# Substitutions in an antibody Fv against the bacillibactin transport regulator

Target, the bacillibactin transport regulator from Bacteroidota (possibly one domain of it): MKDVTGQTVSQHIQDRVILEAKRLLYHSDKSVKEIAFELGYDDYPYFSRLFAKNTGISALAFRNKRYD

Starting Fv: VH: QVQLVQSGAEVKKPGASVKVSCKASGYTFTNFSIHWVRQAPGQGLEWMGTIGHDFGLTNYAQKFQGRVSMTRDTSTSTVYMELSSLRYEDTAVYYCARRPKPSGGEDSFLRRQYLAYWGQGTLVTVSS VL: QSVLTQPASVSGSPGQSITISCTGTSSDDFYLLLVSWYQQHPGKAPKLMIYEVDKRPSGVSSRFSGSKSGNTASLTISGLQAEDEADYYCFSLVGFSSRVFGGGTKLTVL

Predicted complex (target, then binder):
């Protein structure tokens, strides 16, 4: 099933989750486990795999590249 | 078979606290959050918050922030919901509920945000 | 006030079809991407009837169906039966960290 932009419902949800995860990683010192839980993921290892698959790097690596 | 068995009915005075228990059994996974939902007499369902399996992580509805505390005893597979500074408006049936078992696929996790299993409910009456 | 609006009541006769609406207050359609519907008989815990807009759990009659168009999700009950008389609630995410029920709809079978 696709929305009016041609994007699947699942892909739309993933894009929104990854965007918010990046925002929380950049703007807070919350642990990756805390971020996963806030985004509705009980399973931290599953969230970690989702993030890495969608961005190409781990959530921790993403945070460690933050400057300033 | 998944079961959520809650503690019995309670009568409390305004200003007191109440602690309702929810004992989980019948499933092979320990990585499930428990949600709390209440229903005042003649009213609709109201989501109160959730507690995760480990690390004591919680997420409370803004309305209850500061008055609700959810805790877990892993040795007894029991979750507790405590509501403090009780008012007459807190008279309600309180339910615990759980999401379905994960079924695989990375996109299915967020999609499993519906409440498949429910406790029998606990009536809390706040009266003077 | 709930951010998900349902009619307070609906009614139908046995054998008819009825539809219960659940309308979001925002133009953001994210609210209803994963809507679920619950049936509650008096004195009982809610029972999940529909999840992910239009999917039925095992054991739920095919007379129950769900759909979504824009900011409105719908639960449709065909072949209405006396046992369908109950309260019905929609349920959705609000953002990522919060959940909300609709105000509920009392279905009366005449």
């Amino acid at each position: 099933m696709k929305d009016v932009t041609g994007q699947t419902v699942s892909q739309h949800i993933q894009d929104r989750v990854i965007l918010e995860a990046k925002r929380l990683l950049y703007h807070s010192d919350k642990s990756v486990k805390e971020i996963a839980f806030e985004l509705g993921y009980d399973d931290y290892p599953y969230f970690s795999r989702l993030f890495a698959k969608n961005t190409g790097i781990s959530a921790l690596a993403f945070r460690n590249k933050r400057y300033d | 078979q998944v079961q959520l068995v809650q503690s019995g009915a309670e009568v409390k005075k305004p200003g007191a606290s109440v602690k309702v228990s929810c004992k989980a059994s019948g499933y092979t996974f320990t990585n499930f959050s428990i949600h709390w939902v209440r229903q005042a007499p003649g009213q609709g369902l109201e989501w109160m918050g959730t507690i995760g399996h480990d690390f004591g992580l919680t997420n409370y509805a803004q309305k209850f922030q500061g008055r609700v505390s959810m805790t877990r005893d892993t040795s007894t597979s029991t979750v507790y919901m405590e509501l403090s500074s009780l008012r007459y408006e807190d008279t309600a049936v309180y339910y615990c509920a759980r999401r379905p078992k994960p079924s695989g696929g990375e996109d299915s996790f967020l999609r499993r945000q519906y409440l498949a299993y429910w406790g029998q409910g606990t009536l809390v009456t706040v009266s003077s | 006030q709930s951010v998900l609006t349902q009619p307070a009541s609906v009614s139908g006769s046995p054998g008819q079809s009825i539809t219960i609406s659940c309308t979001g207050t925002s133009s953001d359609d994210f609210y209803l991407l994963l809507v679920s519907w619950y049936q509650q008989h008096p004195g009982k815990a809610p029972k999940l009837m529909i999840y992910e807009v239009d999917k039925r759990p095992s054991g739920v009659s095919s007379r129950f169906s769900g759909s979504k168009s824009g900011n409105t999700a719908s639960l449709t009950i065909s072949g209405l039966q006396a046992e369908d008389e109950a309260d019905y609630y929609c349920f959705s995410l609000v953002g990522f960290s919060s959940r909300v029920f609709g105000g509920g709809t009392k279905l009366t079978v005449l």

The site comprised a helical surface bearing Ile13, Arg16, Val17 and Glu20, a helical stretch from Lys33 to Leu39, and a loop from Gly40 to Asp43 leading to Tyr46. Antibody residues are always marked VH or VL and numbered sequentially along each chain; unmarked residues belong to the target. Every structure and binding outcome here came from computation, not experiment. Each mutant was built from, and compared with, the best design so far, called the incumbent.

## 1. VH Phe109 to Ser, VH Arg111 to Gln

In CDR-H3, VH Phe109 lay against Tyr41, Asp42, Asp43 and Tyr46, while VH Arg111 hydrogen-bonded to Ser10. The modelled interface improved, and this mutant became the incumbent. VH Ser109 retained Tyr41 and VH Gln111 met Ile13, but the loop lost a salt bridge to Lys53 and some hydrogen bonding to Tyr46. These contacts did not explain the gain.

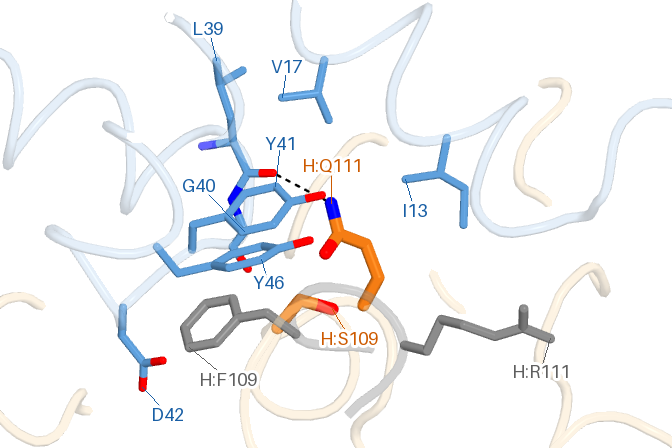
VH Phe109 to Ser and VH Arg111 to Gln, old side chains gray and new orange, with target residues including Ile13, Tyr41 and Tyr46 in blue. Throughout, dashed lines are the polar contacts of just the one model drawn; the text goes by what most predictions agree on, which may be fewer bonds.

## 2. VH Gly105 to Ile, VL Phe96 to Asn

VH Gly105 grazed Asp43 and Tyr46, and VL Phe96, in CDR-L3, covered Arg16, Val17, Glu20 and Leu39. Predicted binding was far weaker. The pose shifted, and neither new residue held a contact. A small polar amide probably could not replace a phenyl ring against valine and leucine.

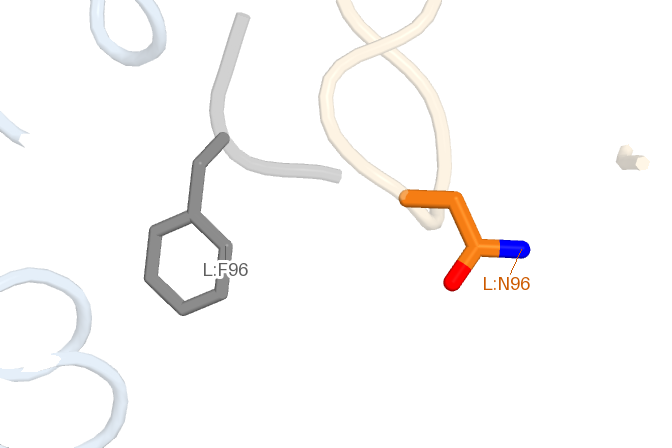
VL Phe96 to Asn, with the old binder laid onto the new pose and no target residue close enough to draw.

## 3. VH Gly52 to Val, VH Gln111 to Tyr

VH Gly52, in CDR-H2, brushed Phe37, and VH Gln111 rested on Ile13. The mutant scored far below the incumbent. It could not be placed reliably on the target, so crowding by either larger side chain remained conjecture.

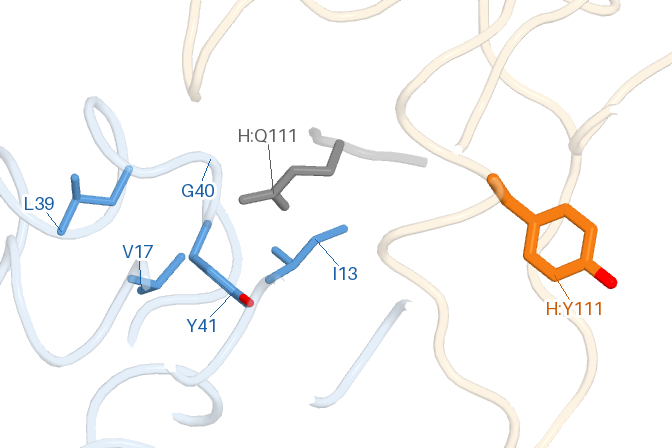
VH Gln111 to Tyr, laid onto the earlier pose near Ile13, Leu39 and Tyr41.

## 4. VH Ser108 to Gly, VH Arg112 to Ser, VL Phe96 to Tyr

VH Ser108 skirted Asp42 and Asp43, VH Arg112 had no stable partner, and VL Phe96 occupied the Val17 patch. Computed binding went down. VH Gly108 grazed Tyr41 and Tyr46, and VH Ser112 hydrogen-bonded to the Gly40 backbone. VL Tyr96 lay instead on Glu20, Arg23 and Leu24, suggesting that its hydroxyl suited the original patch poorly.

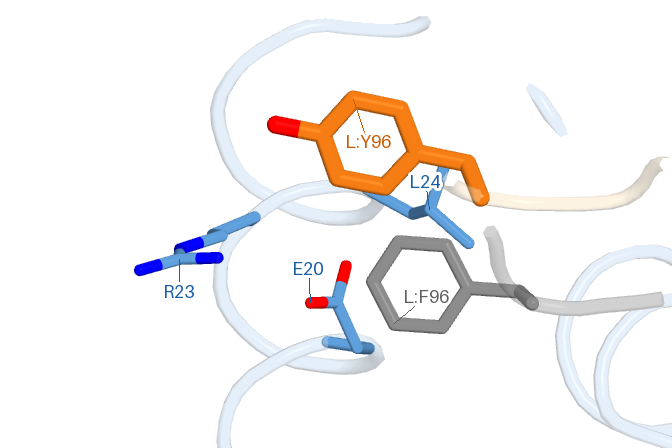
VL Phe96 to Tyr near Glu20, Arg23 and Leu24, with the old binder laid onto the new pose.

## 5. VH Gly52 to Ser, VL Phe30 to Pro, VL Phe96 to Trp

VH Gly52 bordered Phe37, VL Phe30 in CDR-L1 spanned His12, Ile13 and Arg16, and VL Phe96 covered the Val17 patch. The modelled interface deteriorated. VH Ser52 packed against Phe37 and VL Trp96 kept the patch, but VL Pro30 only brushed Arg16, and VH His53 lost its hold on Asp42. Either loss may have outweighed the new packing.

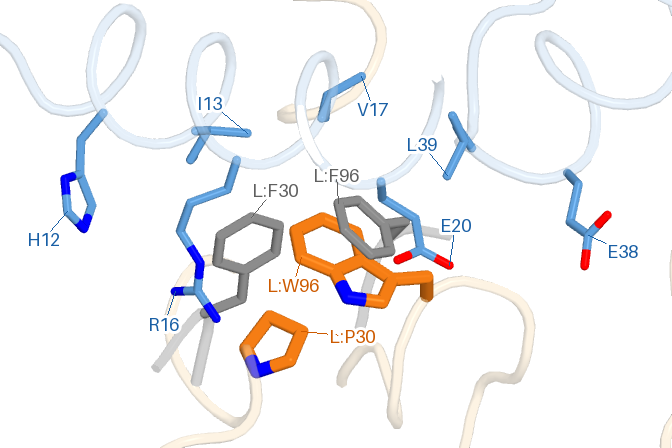
VL Phe96 to Trp and VL Phe30 to Pro near His12, Ile13, Arg16 and Val17.

## 6. VH Leu57 to Phe, VH Gly105 to Ile, VH Glu106 to Trp

VH Leu57 contacted Lys33, Glu34 and Phe37, VH Gly105 grazed Asp43 and Tyr46, and VH Glu106 held Tyr46 through packing and a backbone hydrogen bond. The substitutions were predicted to impair binding. VH Phe57 kept the same partners, VH Ile105 found none, and VH Trp106 moved to Arg49. Losing the hold on Tyr46 was a plausible cause.

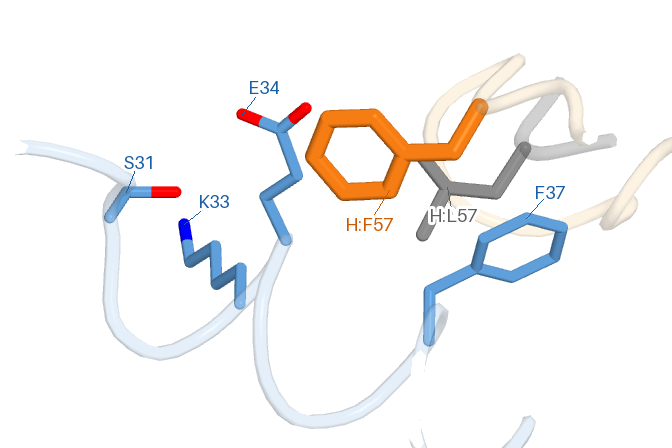
VH Leu57 to Phe beside Lys33, Glu34 and Phe37.

## 7. VH Ser109 to Met, VL Phe30 to Trp

VH Ser109 sat against Tyr41, and VL Phe30 against His12, Ile13 and Arg16. This mutant scored below the incumbent. VH Met109 merely skimmed Ser10, Gln14 and Tyr46, VL Trp30 retained only Arg16, and VH Gln111 left Ile13. The larger side chains apparently fitted less closely.

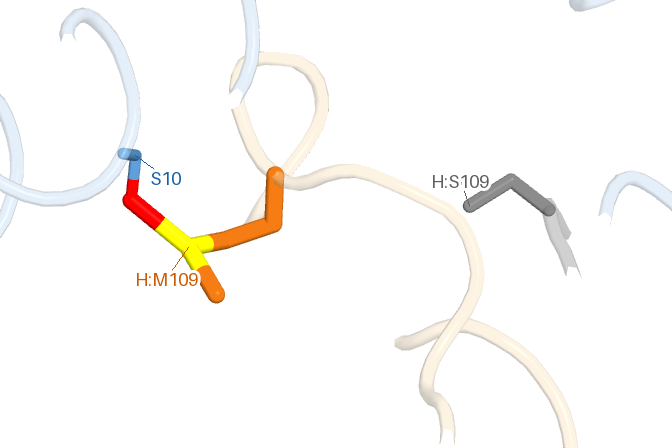
VH Ser109 to Met near Ser10, with the old binder laid onto the new pose.

## 8. VH Leu57 to Tyr, VL Asp29 to Tyr, VL Phe96 to Trp

VH Leu57 met Lys33, Glu34 and Phe37, VL Asp29 had no lasting contact, and VL Phe96 lay on the Val17 patch. Predicted binding was weaker. VH Tyr57 kept only Phe37, VL Tyr29 brushed His12, and VL Trp96 preserved the patch. As in mutant 5, the bulkier indole may have fitted less well, but its effect was not isolated.

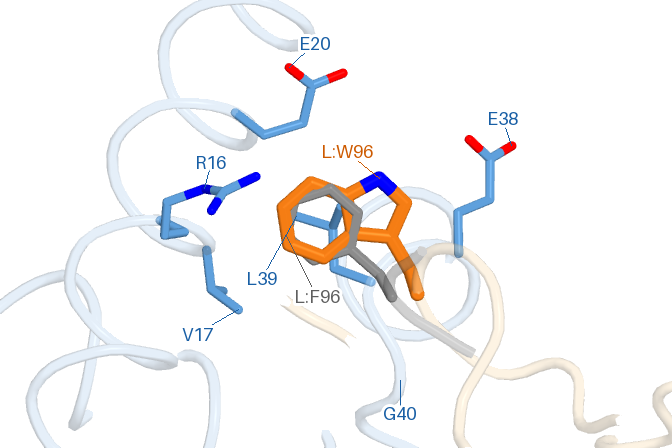
VL Phe96 to Trp among Arg16, Val17, Glu20 and Leu39.

## 9. VH Asp54 to Val, VH Phe55 to His, VH Leu110 to Pro

VH Asp54 lightly touched Asp42, VH Phe55 leaned on Lys33, and VH Leu110 grazed Gly40. Computed binding went down. VH Val54 had no stable contact, VH His55 kept Lys33, and VH Pro110 packed against Gly40 and Tyr41. The cost may have come from nearby VH His53, which lost its hydrogen bond to the Asp42 backbone.

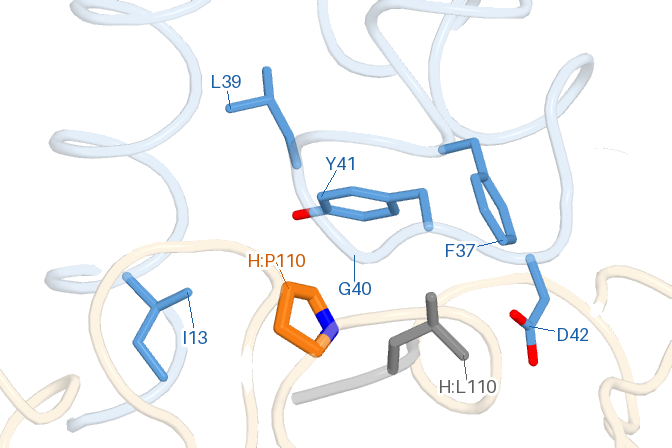
VH Leu110 to Pro near Gly40, Tyr41 and Asp42.

## 10. VH Glu106 to Asp, VH Gln111 to Arg

VH Glu106 engaged Tyr46, and VH Gln111 lay on Ile13. The modelled interface deteriorated. VH Arg111 packed against Val9, Ser10 and Ile13 and regained its Ser10 hydrogen bond, but VH Asp106 only skimmed Gln14 and Tyr46. Shortening the acidic side chain probably loosened the hold on Tyr46.

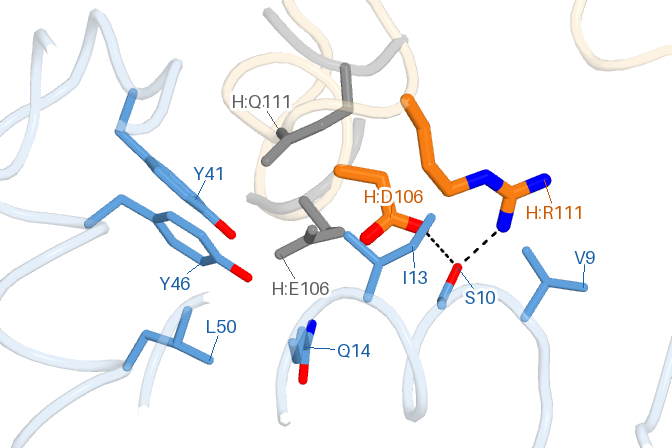
VH Gln111 to Arg and VH Glu106 to Asp near Ser10, Ile13 and Tyr46.

## 11. VH Gln111 to Asn, VL Leu33 to Val

VH Gln111 contacted Ile13, while VL Leu33 just reached His12. The pair was predicted to impair binding. VL Val33 gained Ile13 as VH Asn111 nearly lost it. This exchange gave no clear reason for the decline.

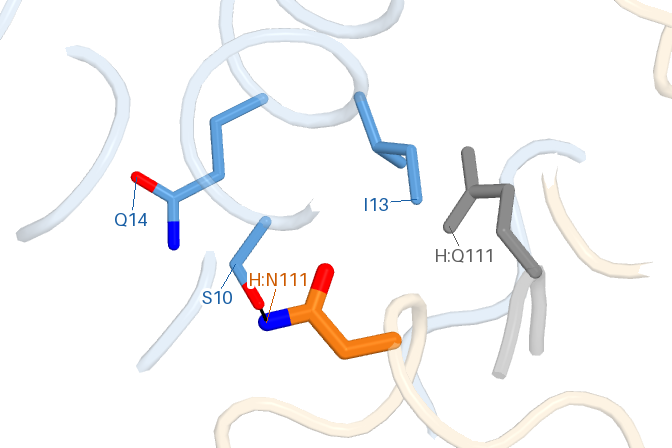
VH Gln111 to Asn near Ser10, Ile13 and Gln14, with the old binder laid onto the new pose.

## 12. VH Gln111 to Met, VL Ser97 to Ile

VH Gln111 rested on Ile13, and VL Ser97 brushed Glu38. Predicted binding was about the same, and the incumbent stayed. VH Met111 held no contact and VL Ile97 remained marginal, suggesting that Ile13 packing from VH position 111 mattered little.

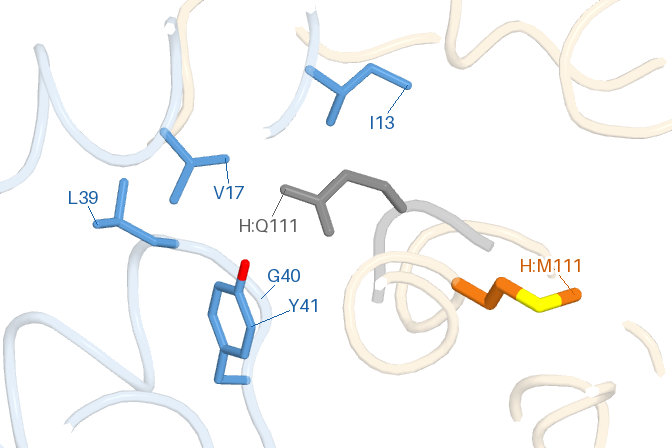
VH Gln111 to Met near Ile13, Val17 and Tyr41.

## 13. VH Lys101 to Glu, VH Gln111 to Arg, VL Asp29 to Asn

Of these residues, only VH Gln111 had a stable partner, Ile13. Computed binding was essentially unchanged, so the incumbent remained. VH Arg111 kept Ile13 and hydrogen-bonded to Ser10. The other positions still made no lasting contact, which probably explained why their charge changes were tolerated.

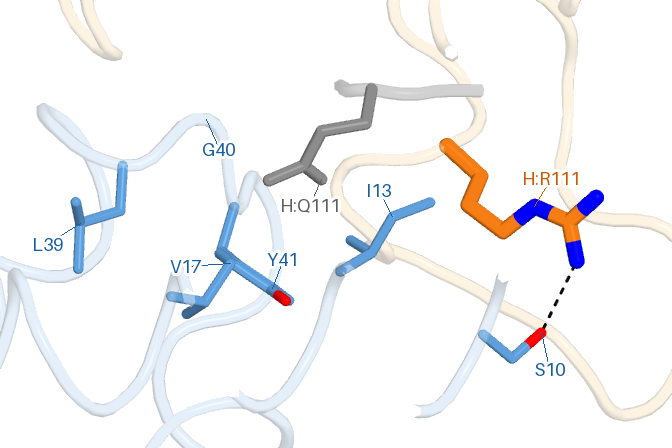
VH Gln111 to Arg near Ser10 and Ile13.

## 14. VH His53 to Lys, VH Leu57 to Ala

VH His53 packed against Asp42 and hydrogen-bonded to its backbone, while VH Leu57 spanned Lys33, Glu34 and Phe37. The mutant scored below the incumbent. VH Lys53 kept the packing without the bond, and VH Ala57 reached only Phe37. A methyl group was probably too small to cover this helix face.

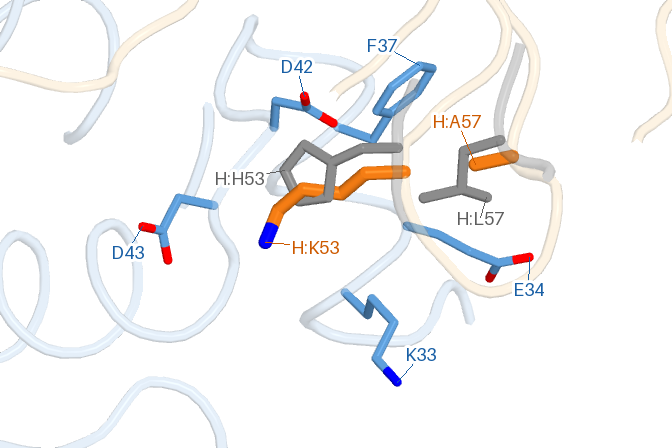
VH His53 to Lys and VH Leu57 to Ala near Lys33, Glu34, Phe37 and Asp42.

## 15. VH Ser33 to Asp, VL Phe96 to Pro

VH Ser33, in CDR-H1, hydrogen-bonded to Asp42, and VL Phe96 covered the Val17 patch. The modelled interface deteriorated sharply. VH Asp33 put a negative charge beside Asp42, and VL Pro96 retained only Glu20. Repulsion and lost nonpolar packing could both have contributed.

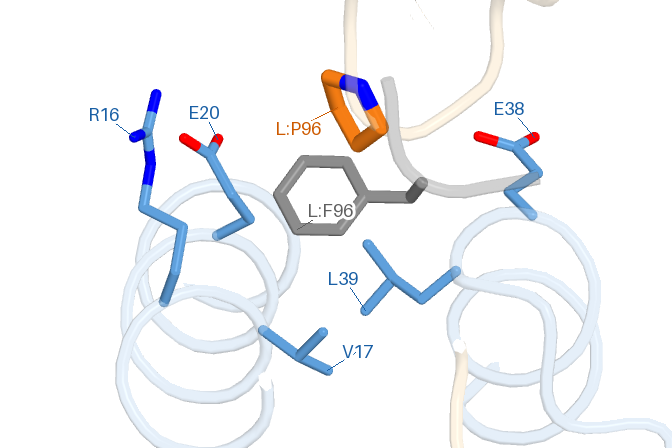
VL Phe96 to Pro near Arg16, Val17, Glu20 and Leu39.

## 16. VH His53 to Pro, VH Arg112 to Asn

VH His53 lay against Asp42 and bonded to its backbone, whereas VH Arg112 lacked a stable partner. Predicted binding was stronger, and both substitutions entered the incumbent. VH Pro53 still contacted Asp42, VH Asn112 reached Gly40, and VH Gln111 left Ile13. The histidine's hydrogen bond was thus dispensable here. Proline may have stiffened CDR-H2, or the compact asparagine may have fitted the target loop better.

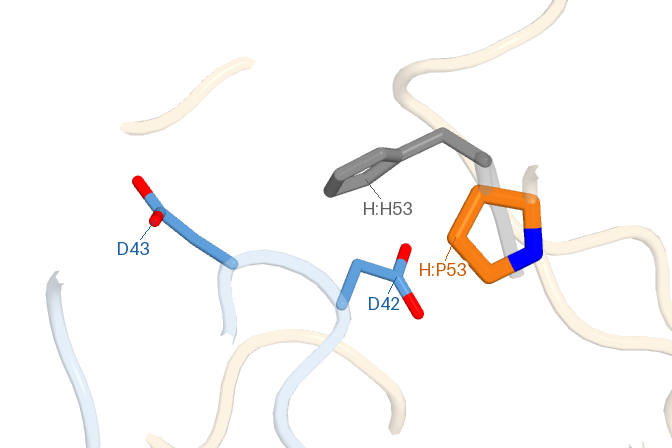
VH His53 to Pro beside Asp42 and Asp43.

## 17. VH Leu57 to Tyr, VH Gln111 to His, VH Gln113 to Val

VH Leu57 now contacted Glu34 and Phe37, VH Gln111 grazed Gly40, and VH Gln113 had no lasting contact. Computed binding went up, making this mutant the incumbent. VH Tyr57 added Lys33, and VH His111 lay along Leu39, Gly40 and Tyr41, hydrogen-bonding to the Leu39 backbone. VH Val113 found no partner, but VH Ser108 engaged Asp43 and Tyr46. A closer fit to the target loop probably helped. Tyrosine at VH 57 had also appeared in the lower-scoring mutant 8, and no single substitution could be credited.

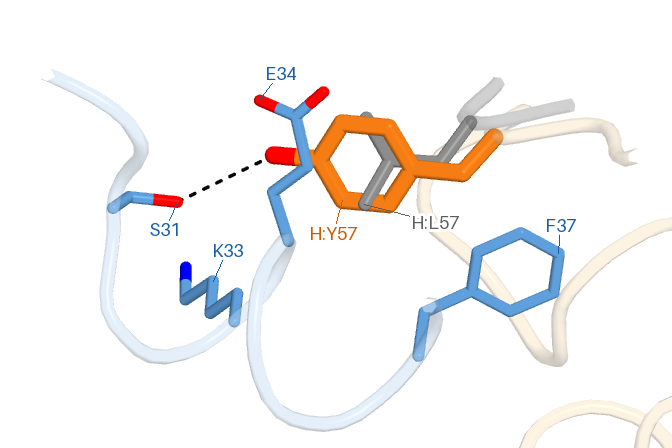
VH Leu57 to Tyr beside Lys33, Glu34 and Phe37.

## 18. VH Ser33 to Thr, VL Leu34 to Ile

VH Ser33 hydrogen-bonded to Asp42 through backbone and side chain, and VL Leu34 rested on Ile13. The mutant scored far below the incumbent. Both new residues kept those contacts, but VH Pro53 lost Asp42 and VH Ser108 lost Asp43, while other CDR-H3 contacts formed. Branching near the backbone may have disturbed the loops, although the contacts did not explain so large a drop.

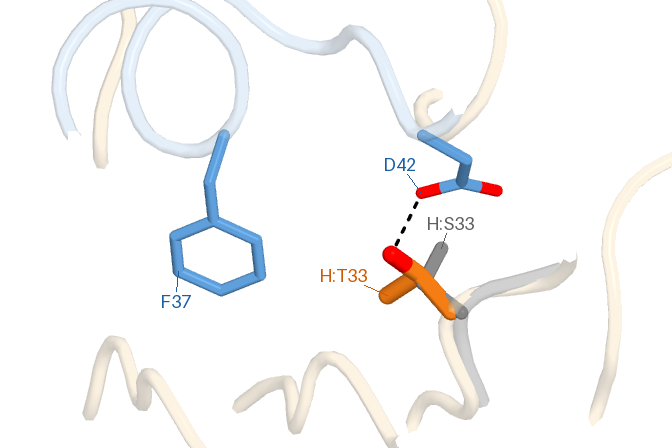
VH Ser33 to Thr near Phe37 and Asp42.

## The resulting design

Mutant 17 was the best overall, scoring far above the starting Fv with a confidently predicted interface. It carried VH Pro53, VH Tyr57, VH Ser109, VH His111, VH Asn112 and VH Val113, with VL unchanged.

Final Fv: VH: QVQLVQSGAEVKKPGASVKVSCKASGYTFTNFSIHWVRQAPGQGLEWMGTIGPDFGYTNYAQKFQGRVSMTRDTSTSTVYMELSSLRYEDTAVYYCARRPKPSGGEDSSLHNVYLAYWGQGTLVTVSS VL: QSVLTQPASVSGSPGQSITISCTGTSSDDFYLLLVSWYQQHPGKAPKLMIYEVDKRPSGVSSRFSGSKSGNTASLTISGLQAEDEADYYCFSLVGFSSRVFGGGTKLTVL

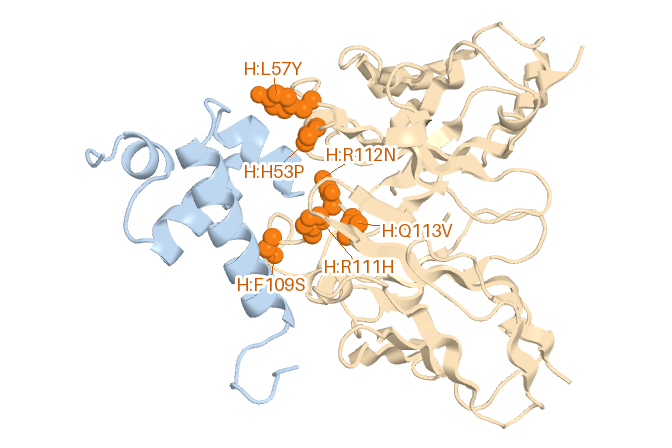
The final complex, target pale blue and binder pale orange, with side chains that differ from the start as orange spheres.

## What the target wanted from a binder

At the target loop, the predictions favored hydrogen-bonding partners and a complementary charge. In the final model, Asp42 accepted hydrogen bonds from VH Ser33 and VH Asn112, formed a salt bridge with VH Arg99 and lay against VH Pro53. VH His111 and VH Asn112 bonded to the backbone at Leu39 and Gly40, while the small VH Ser108 and VH Ser109 together met Asp43 and Tyr46.

On the helices, the predictions favored aromatic and aliphatic packing: VL Phe96 over Val17 and Leu39, VL Phe30, VL Leu33 and VL Leu34 around Ile13, VH Phe55 on Lys33, and VH Tyr57 across Lys33, Glu34 and Phe37.

They disfavored every mutant that replaced VL Phe96, VL Phe30, VH Ser33 or VH Gly52, although each substitution came with others. An acid beside Asp42 appeared best avoided, and even conservative substitutions that kept their own contacts could accompany much weaker predicted binding.